Client: Which surface of the target, a Listeriaceae thioredoxin, does this minibinder cover?

Target: MTSIEIKSLEEFQNHMASEELVYVDFWKDNCPNCKMLDLSFQEFNNSAQAEKVKVLKVKLEEMGENFFFEQDIRQTPTLVLYKGGEELTRLNGFIPPNKIEEILEQNA

Starting binder: DDEDDYIDKLFEKVLEIAKKLAKDFGVKFSEKKFKEIFRTVIADQEHDHGRHHGDDDDDDIDLEEFAANAVEFFQDKAKKKKKDKKKKR

Structure prediction before any mutation:
Amino acid sequence: MTSIEIKSLEEFQNHMASEELVYVDFWKDNCPNCKMLDLSFQEFNNSAQAEKVKVLKVKLEEMGENFFFEQDIRQTPTLVLYKGGEELTRLNGFIPPNKIEEILEQNA
Amino acid sequence: DDEDDYIDKLFEKVLEIAKKLAKDFGVKFSEKKFKEIFRTVIADQEHDHGRHHGDDDDDDIDLEEFAANAVEFFQDKAKKKKKDKKKKR
């Protein structure tokens, strides 16, 4: 899968402007569940489904608390699936690899 | 030294919780892989902070949550392994 670290609002918006399916991983430093979710994405990357989605890594310390507030992100990690800039679903906390795959299949 | 003892005690505590959960849910458990997850997710973070509290009520880390997430990760991987075996292509 393509995984991109997002460092600006403009960059985030450019990815949201496409018709592609995009996971957004809202995360932060000192976050054990964020590290657990990273392990899930490493395993998910072995799936054929991983080529169908782009993952944007959005870090609290880089994008800012105001941005997270505007996206209604109240905990980390939060994983949001977008298509064409529209939120399809969101999940809070640790998500195992097969769940990541299932969510993608359900919304493809 | 005191930091190393804290990390060792933390690992032993969380390992006990994880083993019980794995047994209760019938999940194949690997202590070696669990220790690798613990090092990646917990140990490096706690070592950087240098904090030590020898209490049972964790003020910074939810050990039961970590153990449950790790066991869920193992369970999920076992399900994937079964799905791959069914795909004979």

Consultant: Its second and third helices cover a largely nonpolar patch formed by the target's Pro32, Met36, Leu39, Phe94, Pro96 and Pro97, edged by Asn33, Glu43 and Asn98. Every structure here, and every gain, loss or tie, is computed rather than measured.

Client: The binder's Gly54, in a loop, and Leu63, in helix 3, have no steady target contact. Does G54I/L63V cost us binding?

Consultant: Yes, a loss is predicted. The binder shifts, with Ile54 against the target's Leu60, Phe69 and Gln75, and binder Asp44 near the target's like-charged Asp29. Losing a flexible glycine may contribute.

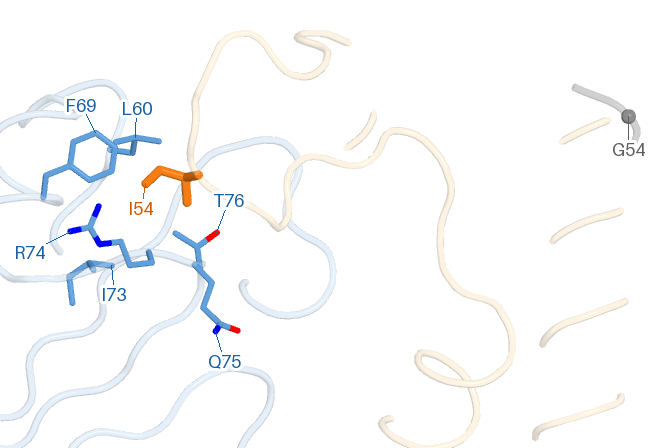
G54I near target Leu60, Phe69 and Gln75, with the old binder overlaid on the new pose (old side chain gray, new orange, target blue). In every panel, a dashed line is a polar contact in that particular model; some don't hold up in repeat predictions, and the text doesn't count them.

Client: Binder Glu72 rests on target Phe94 and Pro96, while Asp76 lies against Pro96, Pro97 and Asn98, hydrogen-bonding to the last. How would you categorise E72G/D76E?

Consultant: Strongly affinity-reducing, by prediction, with no reliable placement of the binder. Glycine may weaken helix 3, and glutamate may overreach Asp76's snug site.

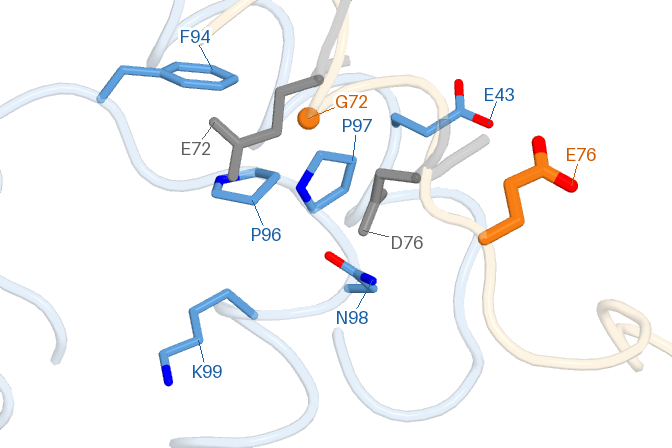
E72G/D76E near target Phe94, Pro96, Pro97 and Asn98.

Client: Binder His49 grazes target Asn30, and Phe73 sits on Leu39, Phe94 and Pro97. H49Y/F73Y: good idea or bad?

Consultant: Neither, really; predicted binding holds steady. Tyr49 settles against Asn30, while Tyr73 keeps Phe94 and Pro97 but loses Leu39. Gains and losses may cancel, and the template stays.

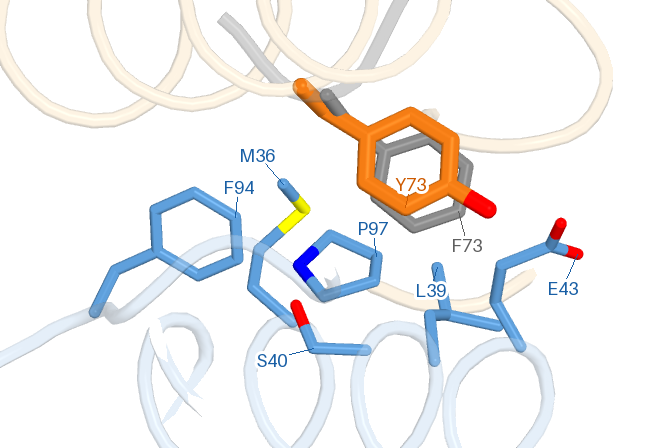
F73Y near target Leu39, Phe94 and Pro97.

Client: Take those two positions plus binder Phe66, which leans on target Met36. What does H49E/F66Y/F73W do?

Consultant: Decline, and a large predicted one. No dependable complex emerges. Larger rings may crowd the nonpolar patch, though the new charge could also matter.

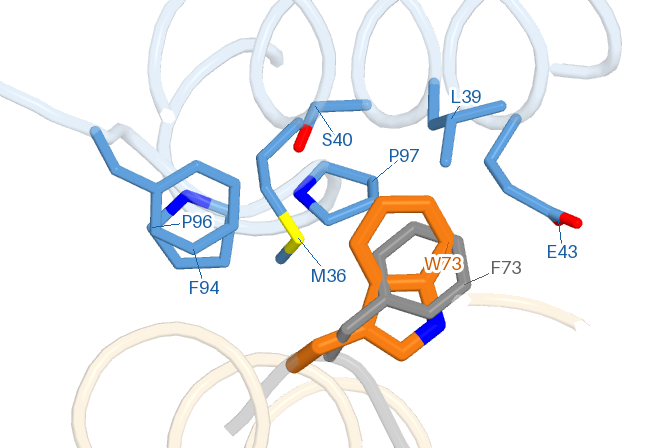
F73W near target Met36, Leu39, Phe94 and Pro97.

Client: Binder Ala70 just reaches target Met36, and Glu72 covers Phe94 and Pro96. What's the likely effect of A70S/E72A?

Consultant: Likely a loss in binding. Ser70 still only skims Met36, and Ala72 leaves Pro96 and hardly reaches Phe94. The lost coverage seems to outweigh a new salt bridge from binder Lys83 to target Glu105.

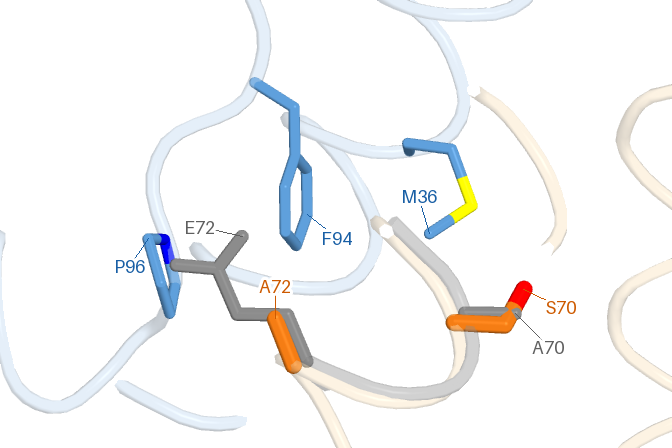
A70S/E72A near target Met36, Phe94 and Pro96.

Client: Binder Glu65 hydrogen-bonds to target Asn33, and Ala70 still just brushes Met36. Would E65D/A70V bind better or worse than the template?

Consultant: Better, as modelled, so it becomes the template. Asp65 keeps the hydrogen bond and Val70 now presses against Met36, although binder Gln45 loses its bond to target Asn30's backbone. Valine plausibly fills a greasy gap, but neither change is tested alone.

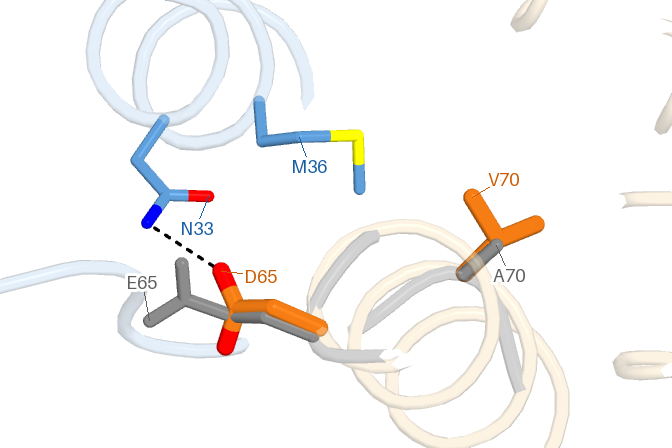
E65D/A70V near target Asn33 and Met36.

Client: Binder Thr40 skims target Lys35, Gly50 has no lasting contact, and Lys77 forms a salt bridge with target Glu43. Does T40I/G50Y/K77L cost us anything?

Consultant: No, it gains predicted binding, and all three changes join the template. Leu77 lies against Glu43 without the salt bridge, Ile40 still skims Lys35, and Tyr50 stays clear. The contacts hardly explain the gain; the new residues may stabilise their helices.

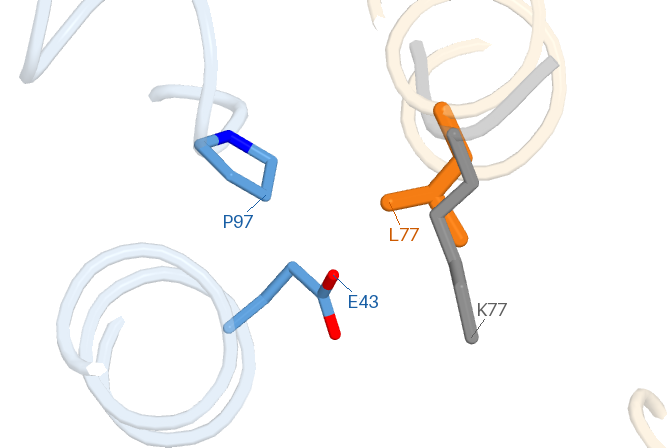
K77L near target Glu43 and Pro97.

Client: The binder's Lys35, Lys79 and Lys87 make no regular contact with the target. Which category fits K35S/K79R/K87L?

Consultant: Affinity-neutral in the prediction, so the template stands. The replacements also stay off the target, and extra contacts from binder Asp76 and Lys80 to target Asn98 bring no evident benefit.

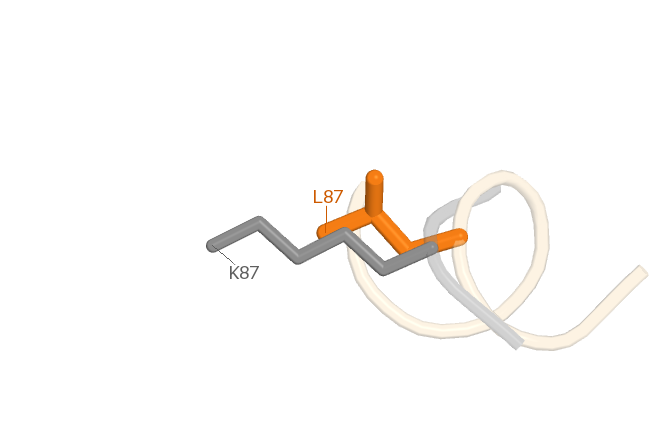
K87L, with no target residue close enough to draw.

Client: Binder Leu10 and Asp62 are off the interface, while Asp76 meets target Pro96, Pro97 and Asn98. Is L10Y/D62H/D76S a good idea?

Consultant: Bad idea; predicted binding drops. Ser76 hydrogen-bonds to Asn98 but leaves Pro96, and binder Asp65 loses its bond to target Asn33. Tyr10 and His62 remain off the target, though they could act through the fold.

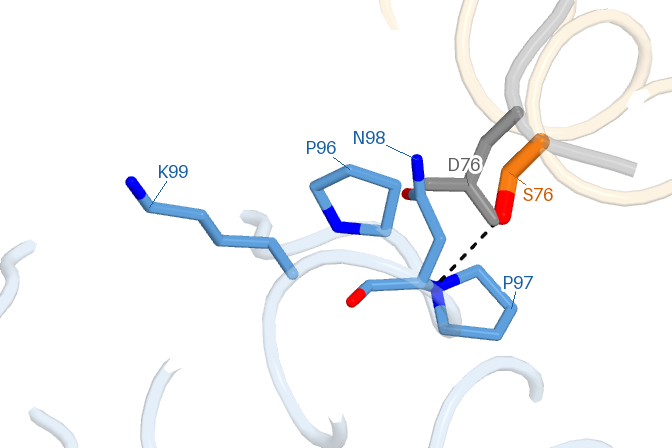
D76S near target Pro96, Pro97 and Asn98.

Client: Binder Asp2, Ser30 and Arg51 have no steady partner on the target. What's the binding consequence of D2S/S30D/R51N?

Consultant: None, as computed. The new residues find no partners either, which probably explains the tie. The template is unchanged.

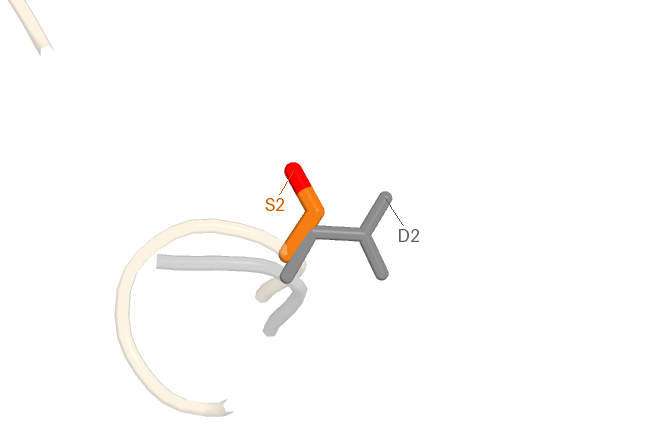
D2S, with no target residue near enough to show.

Client: In helix 2, binder Ile40 grazes target Lys35 and Ile42 rests on Pro32. What should we expect from I40P/I42V?

Consultant: Likely a large loss in binding, with no trustworthy bound arrangement. Proline lacks the backbone hydrogen a helix needs and may distort helix 2, while the shorter valine could loosen its hold on Pro32.

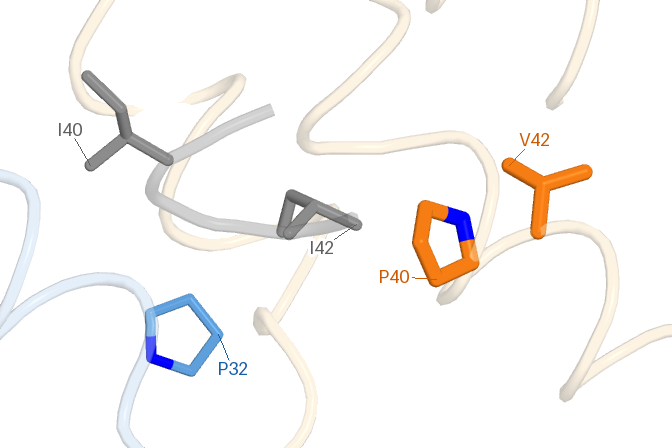
I40P/I42V near target Pro32, with the variant overlaid on the earlier design's pose.

Client: Binder Asp4 and Lys82 are away from the target, and Glu72 lies across target Phe94 and Pro96. Is D4P/E72L/K82A better or worse than the template?

Consultant: Neither; predicted binding is about the same, and the template stays. Leu72 covers the same two residues, while Pro4 and Ala82 stay clear. Given the glycine and alanine candidates, position 72 seems to need reach more than charge.

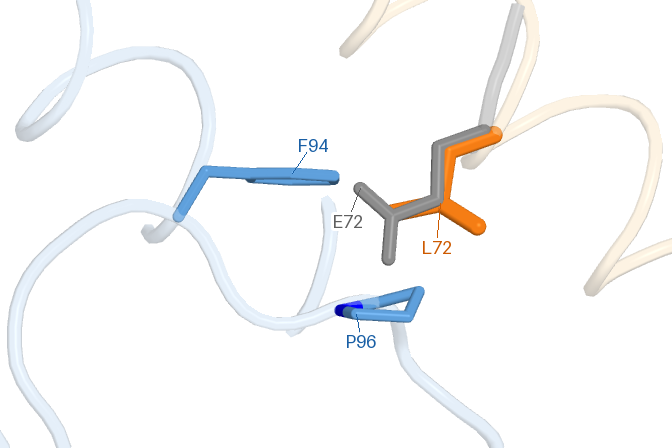
E72L near target Phe94 and Pro96.

Client: Binder Val41 touches target Pro32, Lys35 and Met36. Asn69 hydrogen-bonds to Asn33 and, like Glu72, touches Phe94. Does V41I/N69E/E72L cost us binding?

Consultant: Yes, heavily, by prediction. Ile41 adds Leu39, but binder Ile42 leaves Pro32, and both Glu69 and Asp65 lack their hydrogen bonds to Asn33. Leu72 keeps its contacts and was tolerated before, so suspicion falls on the lost bonds or crowding at 41.

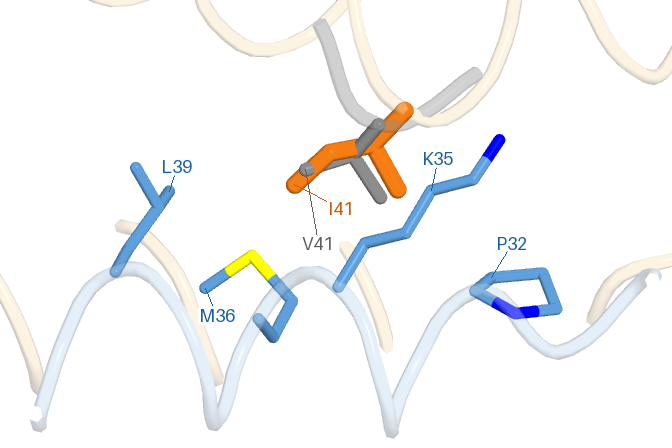
V41I near target Pro32, Lys35, Met36 and Leu39.

Client: Binder Asp65 and Asn69 both bond to target Asn33, and Phe73 spans Leu39, Phe94 and Pro97. How would you categorise D65N/N69F/F73M?

Consultant: Sharply affinity-reducing in the prediction, and the binder finds no convincing position. Phenylalanine cannot replace Asn69's hydrogen bond, and methionine lacks Phe73's flat ring. Any of the three changes could contribute.

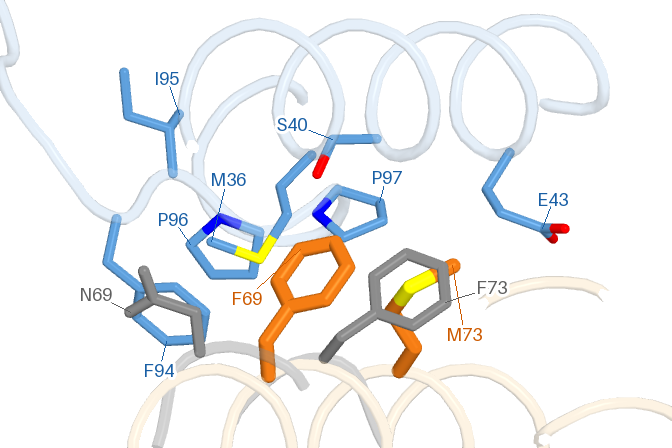
N69F/F73M near target Met36, Phe94 and Pro97.

Client: Binder Ile37 sits against target Leu39, and Lys83 just reaches Glu105. I37V/K83D: good idea or bad?

Consultant: Bad idea; modelled binding falls. Val37 only grazes Met36 and Leu39, and Asp83 has no lasting contact. Thinner packing may be responsible, or placing an acid near the acidic Glu105.

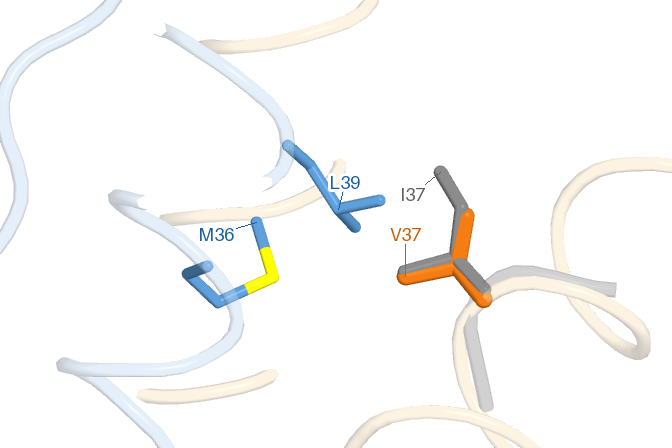
I37V near target Met36 and Leu39.

Client: Binder Glu3 and Ser30 are off the interface, and Asp76 meets target Pro96, Pro97 and Asn98. A verdict on the effect of E3L/S30D/D76S?

Consultant: None, in predicted binding. Leu3 and Asp30 stay clear, and Ser76 again leaves Pro96 while bonding to Asn98. Serine thus looks acceptable here, suggesting that the earlier loss involved L10Y or D62H. The template remains.

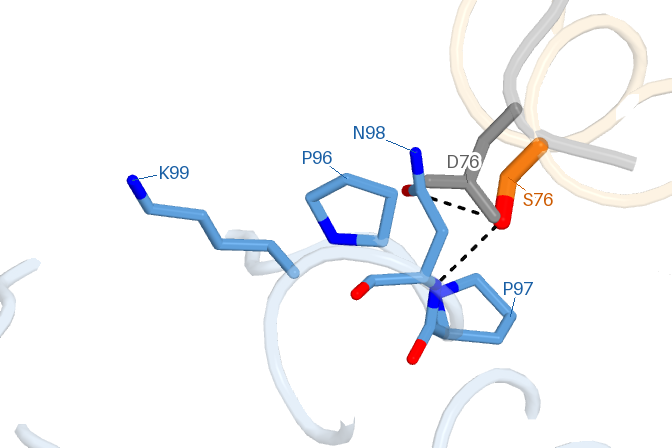
D76S beside target Pro96, Pro97 and Asn98.

Client: Which design is best overall?

Consultant: The one carrying T40I/G50Y/E65D/A70V/K77L, which has a confidently modelled interface and is predicted to bind better than the start.

Final binder: DDEDDYIDKLFEKVLEIAKKLAKDFGVKFSEKKFKEIFRIVIADQEHDHYRHHGDDDDDDIDLEDFAANVVEFFQDLAKKKKKDKKKKR

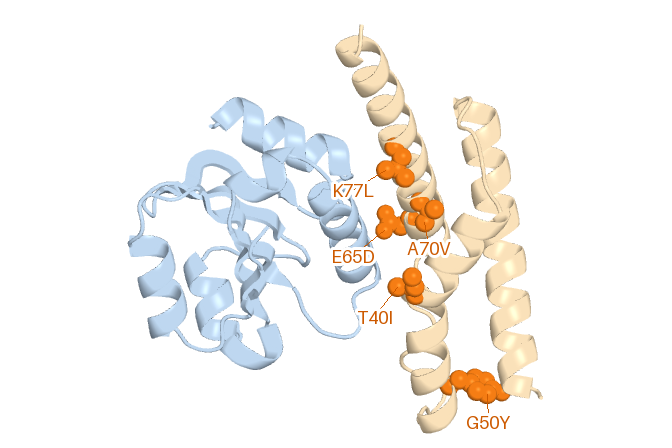
The final complex, with the target pale blue, the binder pale orange and side chains that differ from the start as orange spheres.

Client: So what does this target want from a binder?

Consultant: The predictions favor closely fitted nonpolar side chains at the centre. The binder's Ile37, Val41, Ile42, Phe66 and Val70 cover the target's Pro32, Met36 and Leu39, and an aromatic ring at 73, phenylalanine or perhaps tyrosine, meets Phe94 and Pro97. Binder position 72 suits a side chain long enough to span Phe94 and Pro96, while leucine serves at 77 without a salt bridge.

At the edges they favor short polar residues: binder Asp65 and Asn69 for target Asn33, and aspartate or serine at 76 for Asn98. Since the changes come in groups, the cautions are inferences. Avoid proline or glycine within the contacting stretches of helix, shrinking 37 or 72, oversized central rings, and losing the hydrogen bonds to Asn33.